Tuning a Minibinder Against a Bacterial dTTP/UTP Pyrophosphatase

The surface that the binder covers on this bacterial dTTP/UTP pyrophosphatase is built from short stretches of helix and their adjoining loops. It presents a tryptophan, a cysteine and a leucine among polar and acidic side chains. The binder is a helical protein of 66 residues that meets this surface with its first and third helices.

Target sequence: MTKPIILASASPRRKELLSQLGYRFTVKATNVEERREPHESADEYVARLSKDKAQAALDLEPSAIVIGSDTVVVCEQQVLEKPHDLEHARQMLQMLSGREHQVMTAVTVASQERHETVVVSTSVWFKTLSDKEIEQYWQTGEPCDKAGSYGIQGIGGRFVTRIEGSYHAVVGLPLFETDQLLQKFL

Starting binder sequence: HNYLPEEERSKYLVKFVRAINKFRDEYPEEYYEELREFFYELIDEYMGEDPEYYEILRNIAARKLQ

Here is the predicted structure of the unmutated complex.
């Protein structure tokens, strides 16, 4: 008798990634407020959000193993959020242009008895972006719901010249670390 | 009838994309054709006089709801 596994994320990317590991699960989206506290570092913030999402799902399904996750983009010690408009996206993409940034993904696996969280940090390098490239990328719609205004798995992948860390963590879920955590609960 | 300023157009793009994502996540795939038609009608109403953003938004809806 194994506990059901619940992915506490509506992200299609996280659903696909978890499926690749061969686990059977259901999705239960959570409504967790994503607001950084003033003293909170990026790794503390992303870890807290992953825990909050897992806990919200666990509250709804106490007999389950739940997976919460969150991803932030960090450049020059600033957390880059989802853009509100073109000018906001432009500012973030100009900040990322021609330099290294960090993508931090936290994963929490929890049950009523046990909670485990890991934070995976991946370095990502961008080529220099022109203003024309930024505007054309905006018009695809891809950056509109992405932290840092880009997605590595899609059209935005063309900006990335190098990564150091976990590609799948940058997409949204670190496969190795997630599998390691889940095995502790199964 | 209204041609929106650039700042307003980009905010509408964000609102439309986020709305499409929300409905996609709330409904099974069997409803995607109906959702696509709903968003086409909404895009026509709000952006029908903006040929550039009209085309962009329709393409986004088609891609996300297939």
């Amino acid at each position: 008798m194994t506990k059901p596994i619940i992915l506490a994320s509506a992200s299609p990317r996280r659903k696909e990634l978890l499926s690749q590991l061969g686990y059977r699960f259901t999705v239960k989206a959570t409504n967790v407020e994503e607001r950084r506290e003033p003293h909170e570092s990026a790794d503390e913030y992303v870890a807290r959000l992953s825990k909050d999402k897992a806990q919200a799902a666990l509250d709804l399904e106490p007999s389950a193993i739940v997976i919460g996750s969150d991803t932030v983009v960090v450049c020059e010690q600033q957390v880059l959020e989802k853009p509100h408009d073109l000018e906001h996206a432009r500012q973030m993409l100009q900040m990322l242009s021609g330099r290294e940034h960090q993508v931090m993904t936290a994963v929490t696996v929890a049950s009523q008895e046990r909670h485990e969280t890991v934070v995976v940090s991946t370095s990502v390098w961008f080529k220099t972006l022109s203003d024309k490239e930024i505007e054309q990328y905006w018009q695809t719609g891809e950056p509109c719901d992405k932290a840092g205004s880009y997605g590595i798995q899609g059209i935005g992948g063309r900006f990335v010249t190098r990564i150091e860390g976990s590609y799948h963590a940058v997409v949204g879920l670190p496969l190795f670390e997630t599998d390691q955590l889940l095995q502790k609960f199964l | 009838h209204n041609y929106l300023p650039e700042e307003e157009r980009s905010k509408y793009l964000v609102k439309f994309v986020r709305a499409i994502n929300k409905f996609r996540d709330e409904y099974p795939e069997e409803y995607y054709e109906e959702l696509r038609e709903f968003f086409y009608e909404l895009i026509d109403e709000y952006m029908g006089e903006d040929p550039e953003y009209y085309e962009i938004l329709r393409n986004i809806a088609a891609r996300k709801l297939q």

All structures, and all verdicts on whether a mutation strengthens, weakens or preserves binding, are computed rather than measured. Each trial makes a pair of mutations in the current lead, the best binder so far. Mutated residues always belong to the binder, and the residues they touch belong to the target.

Trial 1 puts alanine in place of Lys11, which rests against the target's Asp85 from the first helix, and glutamate in place of Pro51, which has no lasting contact. Scoring places the variant about level with the current lead, so the starting design stays. Ala11 only grazes His84 and Asp85, Glu51 finds no steady partner, and the binder's Lys64 gains a salt bridge to Asp145. The long side chain at position 11 seems dispensable.

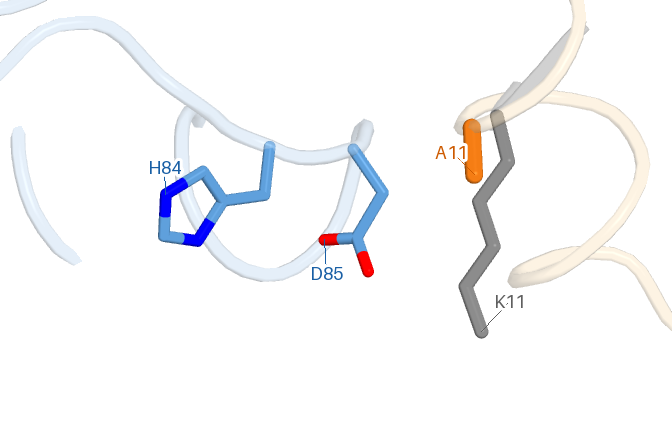
Alanine in place of Lys11, with the old side chain gray, the new one orange, and target residues His84 and Asp85 blue. Only one of the repeated predictions is pictured each time, with dashes for its possible hydrogen bonds; some don't hold up in repeat predictions, and the text doesn't count them.

Trial 2 puts isoleucine in place of Val17, which touches Cys144 from the first helix, and glycine in place of Pro28, a loop residue with no steady contact. The modelled complex appears less stable than that of the current lead. Its geometry is too uncertain to show contacts, but isoleucine may crowd the cysteine, or glycine may loosen the binder's loop.

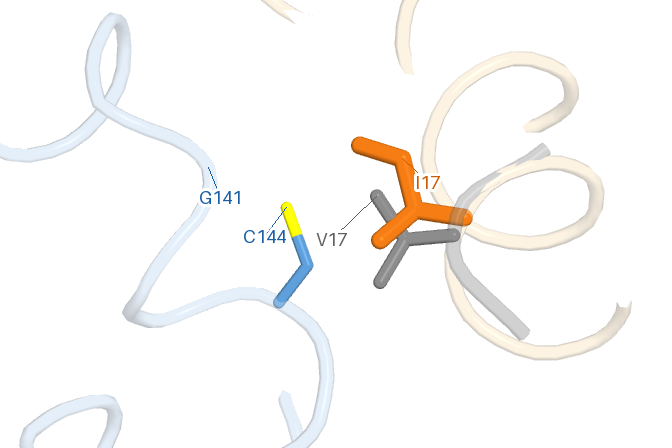
Isoleucine in place of Val17, beside target residues Gly141 and Cys144.

Trial 3 alters the first helix, with tryptophan in place of Leu13, which lies against Trp138 and Cys144, and histidine in place of Arg24, which grazes Pro12. Predicted binding gets worse, and the binder cannot be placed reliably. Tryptophan's double ring may be too bulky here, although the histidine could also be responsible.

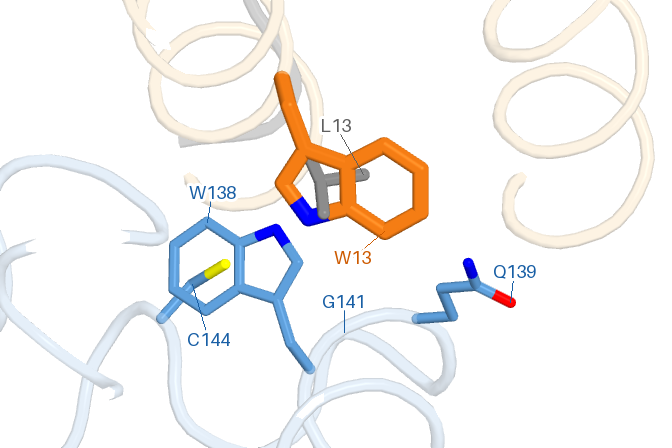
Tryptophan in place of Leu13, beside target residues Trp138, Gln139, Gly141 and Cys144.

Trial 4 puts glutamate in place of Ser10 and alanine in place of Ile56. Ser10, on the first helix, nestles among Asp85, Leu86 and Trp138 and hydrogen bonds to the backbone of Leu86, while Ile56 leans on Gln139 from the third helix. The prediction is strongly unfavorable, with no dependable structure. Glutamate plausibly brings excess length and a negative charge next to Asp85, and alanine offers Gln139 less surface.

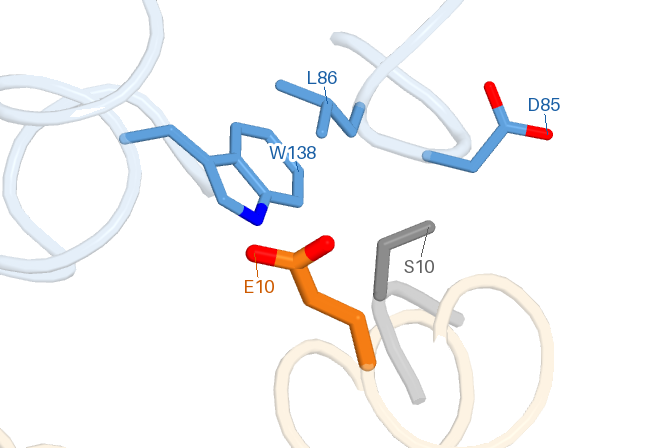
Glutamate in place of Ser10, overlaid on the earlier design's pose, with target residues Asp85, Leu86 and Trp138.

Trial 5 puts leucine in place of Asn21, which hydrogen bonds to Asp145 from the first helix, and aspartate in place of Arg63, which hydrogen bonds to the backbone of Thr140 from the third. The calculation ranks the variant below the current lead and leaves its placement unsettled. Neither new side chain can donate a hydrogen bond, which may account for the loss.

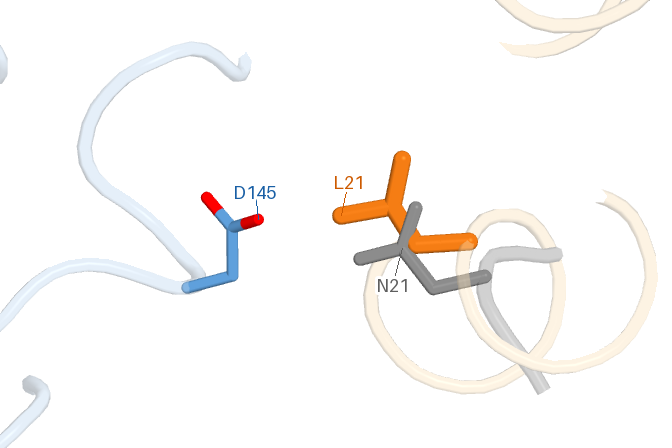
Leucine in place of Asn21, beside target residue Asp145.

Trial 6 puts glycine in place of both Asn21 and Arg63, the same partners of Asp145 and Thr140. Carrying these mutations, the modelled complex appears far less stable than that of the current lead. No contacts can be trusted, but glycine forfeits both side chains and also tends to weaken helices, a possible reason for the steeper fall.

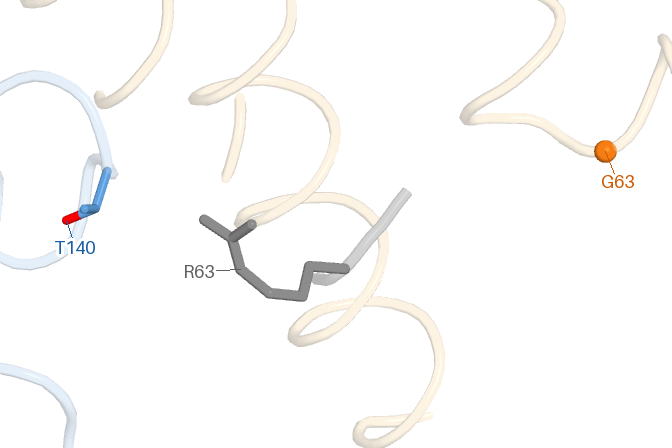
Glycine in place of Arg63, overlaid on the earlier design's pose, with target residue Thr140.

Trial 7 puts valine in place of Arg18, which reaches from the first helix to hydrogen bond with the backbone of Pro83, and histidine in place of Ile56, the neighbor of Gln139. Predicted binding gets much worse, and no clear arrangement emerges. Valine lacks arginine's reach and donor groups, and the histidine ring may fit poorly beside the glutamine.

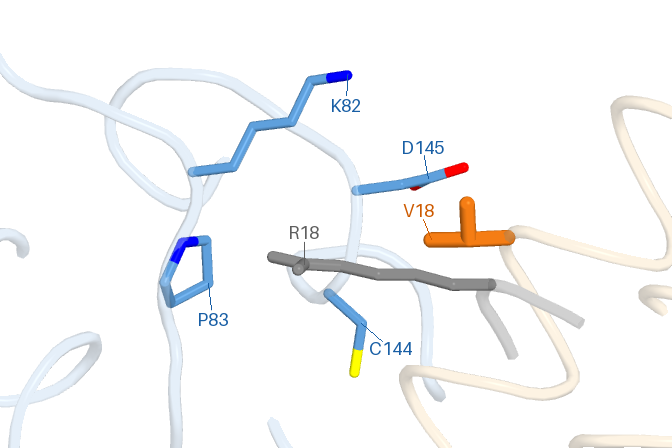
Valine in place of Arg18, overlaid on the earlier design's pose, with target residues Lys82, Pro83, Cys144 and Asp145.

Trial 8 puts histidine in place of Val14, which sits against Trp138 and Cys144 on the first helix, and serine in place of Arg63, the partner of Thr140. The computed effect is very unfavorable, and the docking is uncertain. A larger, polar ring may not suit valine's nonpolar niche, while serine is probably too short to reach the target's backbone.

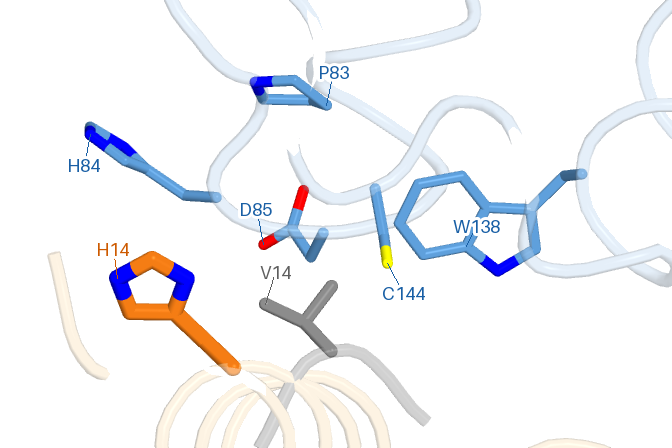
Histidine in place of Val14, beside target residues Pro83, His84, Asp85, Trp138 and Cys144.

Trial 9 puts alanine in place of Lys11, next to Asp85, and phenylalanine in place of Leu13, next to Trp138 and Cys144. Scoring places the variant far above the current lead, and both mutations are carried forward. Phe13 keeps leucine's partners and adds Gly141, which the binder's Ile60 gives up. Ala11 again only brushes His84 and Asp85. Elsewhere, the binder's Asp25 meets Pro12, and its Glu52 comes near the like-charged Glu135.

Because Ala11 brings no evident gain in trial 1, phenylalanine is the likelier cause, though it is not tested alone. A single flat ring may fill the space beside Trp138 better than leucine, without the bulk of tryptophan.

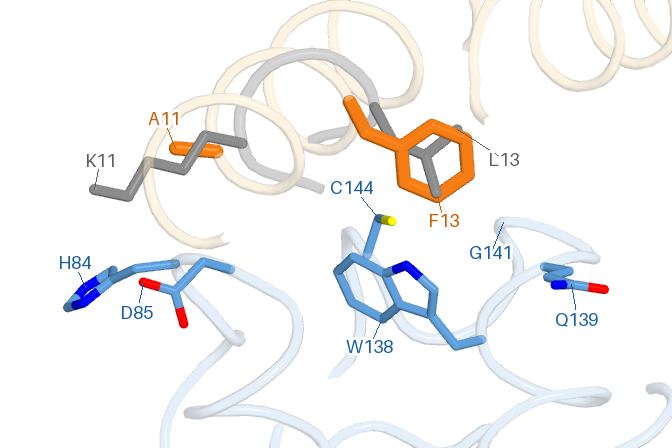
Phenylalanine in place of Leu13 and alanine in place of Lys11, with target residues His84, Asp85, Trp138, Gln139, Gly141 and Cys144.

Trial 10 puts phenylalanine in place of Met47, a second-helix residue with no lasting target contact, and serine in place of Ile56, which leans on Gln139. The modelled complex appears more stable, and this variant becomes the current lead. Ser56 hydrogen bonds to Gln139, while Phe47 stays out of steady contact. The binder's Phe13 and Glu52 now also touch Gln139, and its Tyr53 settles against Trp138. Its Glu7 and Glu52 no longer lie close to the acidic Asp85 and Glu135, respectively.

A small polar side chain may let the third helix sit closer while satisfying the glutamine. Phe47 could also help by adjusting the binder's own packing, so the credit cannot be divided.

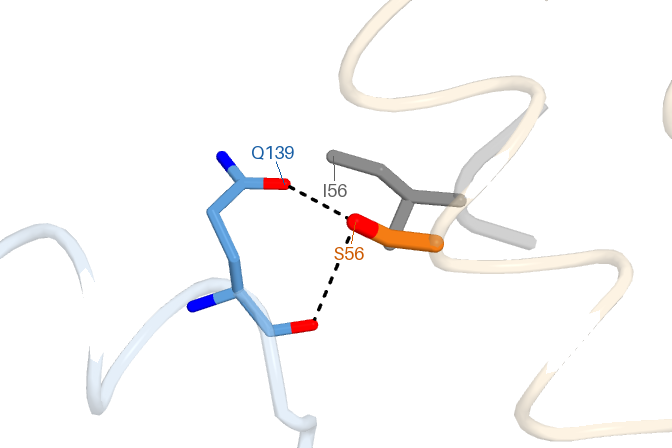
Serine in place of Ile56, beside target residue Gln139.

Trial 11 puts asparagine in place of Ser10, bonded to the Leu86 backbone, and serine in place of Phe13, which now spans Trp138, Gln139, Gly141 and Cys144. Predicted binding falls sharply, and the model gives no reliable placement. Losing the ring probably leaves a gap, and asparagine may be too large for serine's niche.

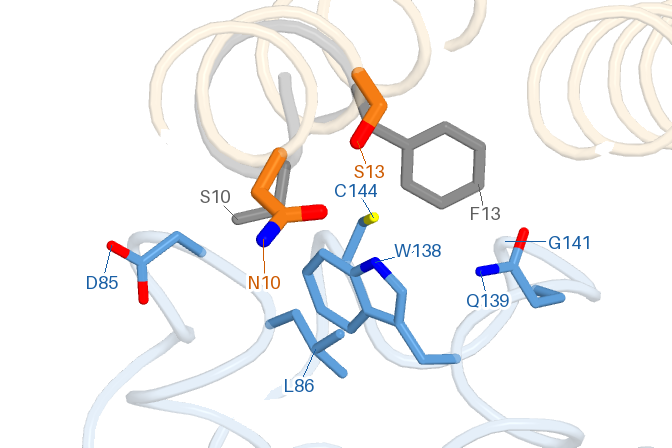
Asparagine in place of Ser10 and serine in place of Phe13, with target residues Asp85, Leu86, Trp138, Gln139, Gly141 and Cys144.

Trial 12 puts threonine in place of Ser10, amid Asp85, Leu86 and Trp138, and tryptophan in place of Arg24, which skims Pro12. The prediction is strongly unfavorable. Thr10 keeps serine's contacts, including the hydrogen bond, and Trp24 has no steady partner. Farther away, Phe13 and Ser56 lose their hold on Gln139, and Ile60 leaves Thr140. Threonine's extra methyl group may tilt the binder, or the tryptophan may disturb it. A variant can thus preserve local contacts while losing distant ones.

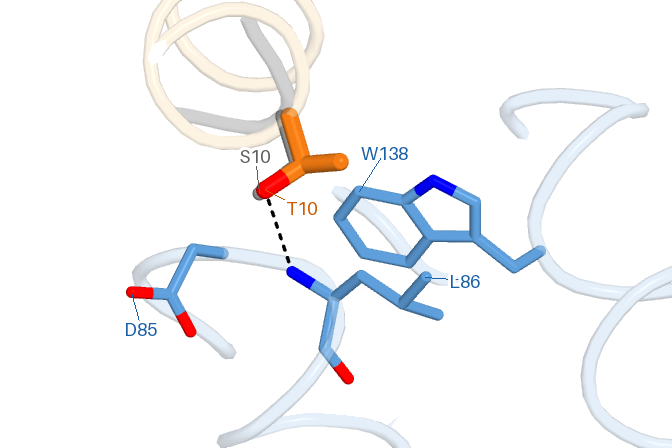
Threonine in place of Ser10, beside target residues Asp85, Leu86 and Trp138.

Trial 13 puts valine in place of Ser10, the partner of Leu86, and glutamate in place of Asp25, which lightly touches Pro12 from the first helix. The calculation ranks the variant far below the current lead, without a trustworthy structure. Valine is branched like threonine and also lacks the hydroxyl, so it seems a likelier cause than the conservative change at the rim.

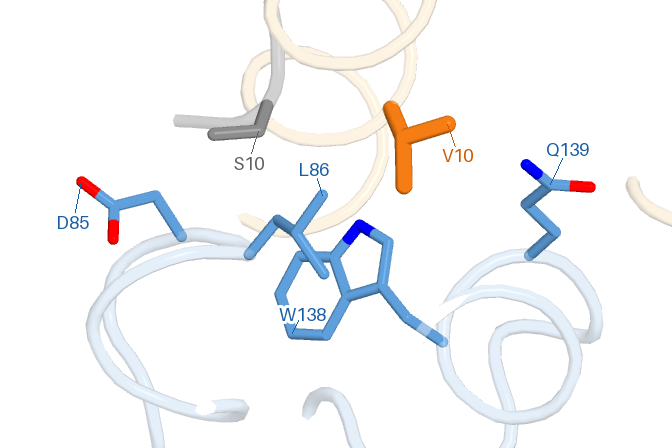
Valine in place of Ser10, beside target residues Asp85, Leu86, Trp138 and Gln139.

Trial 14 puts isoleucine in place of Ser10, again beside Leu86, and leucine in place of Tyr53, a third-helix residue that hydrogen bonds to Trp138 and lies against it and Gln139. The modelled complex appears far less stable, and its geometry is unresolved. Both mutations remove a hydroxyl near Trp138, and nonpolar bulk seems a poor substitute.

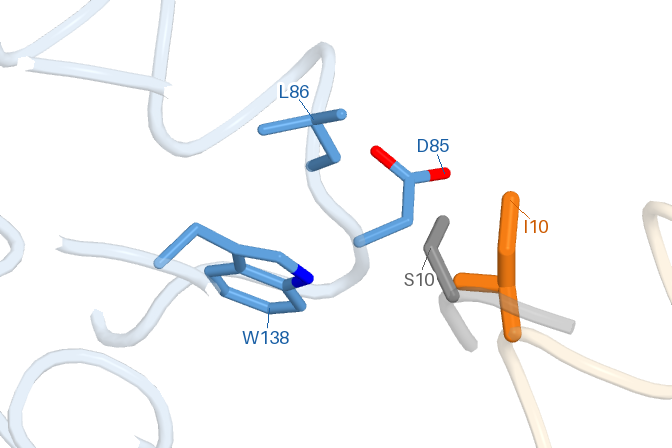
Isoleucine in place of Ser10, beside target residues Asp85, Leu86 and Trp138.

Trial 15 puts glycine in place of Ser10, bonded to Leu86, and in place of Arg18, which in the current lead hydrogen bonds to the backbones of Pro83 and Cys144. Predicted binding gets much worse, with no settled arrangement. Glycine cannot crowd the target, so lost hydrogen bonds or a floppier first helix are more plausible explanations.

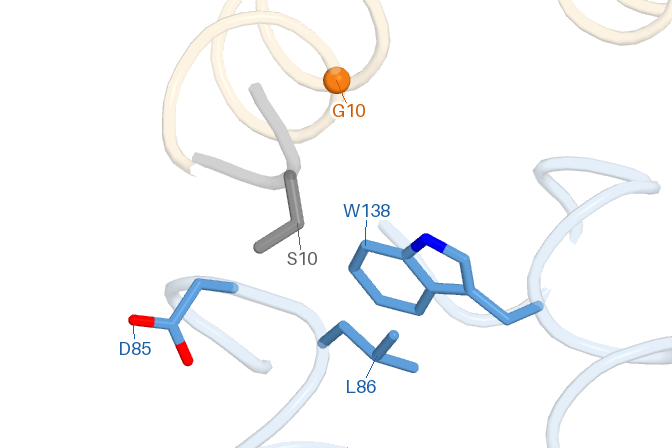
Glycine in place of Ser10, overlaid on the earlier design's pose, with target residues Asp85, Leu86 and Trp138.

Trial 16 puts serine in place of Phe13 and isoleucine in place of Tyr53, both of which lie against Trp138 and Gln139. The computed effect is very unfavorable, and the new contacts cannot be read with confidence. Ser10 is intact here, which suggests that one or both aromatic rings matter in their own right.

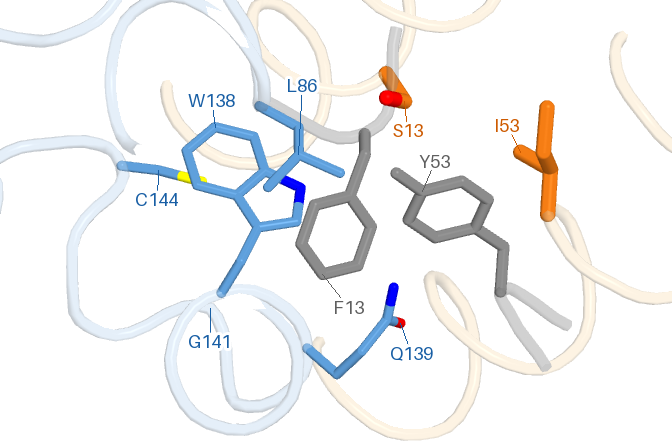
Serine in place of Phe13 and isoleucine in place of Tyr53, with target residues Leu86, Trp138, Gln139, Gly141 and Cys144.

The best design overall comes from trial 10 and carries Ala11, Phe13, Phe47 and Ser56. It is predicted to bind far better than the starting design, and its interface is modelled with confidence.

Final binder sequence: HNYLPEEERSAYFVKFVRAINKFRDEYPEEYYEELREFFYELIDEYFGEDPEYYESLRNIAARKLQ

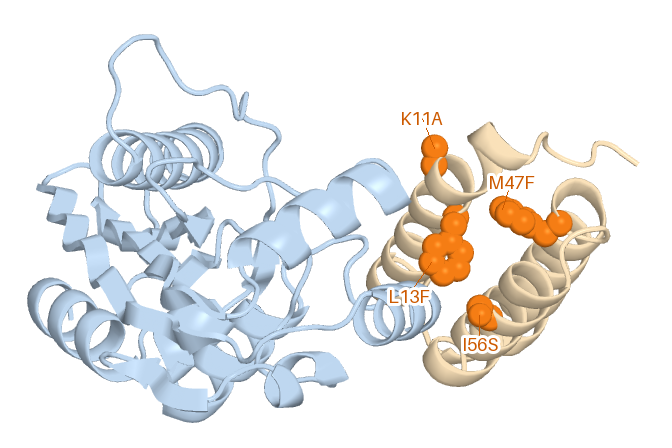
The whole final complex, with the target pale blue, the binder pale orange, and side chains that differ from the start as orange spheres.

The predictions favor a binder that covers the target's Trp138 and Cys144 with a closely fitted nonpolar cluster: phenylalanine at position 13 and compact valines at 14 and 17. Around this cluster they favor hydrogen bond donors of suitable length. Ser10, Arg18 and Arg63 engage the target's backbone, and Asn21 meets Asp145. On the third helix, aromatic Tyr53 lies against Trp138, small polar Ser56 bonds to Gln139, and Ile60 rests on Thr140.

Since the mutations come in pairs, each single preference is an inference. Still, every variant that replaces Ser10 fares far worse, and every variant that gives up Arg18, Asn21, Tyr53 or Arg63 loses ground. The predictions also favor avoiding serine or tryptophan at position 13, added bulk at 14 and 17, and glycine where the helices face the target.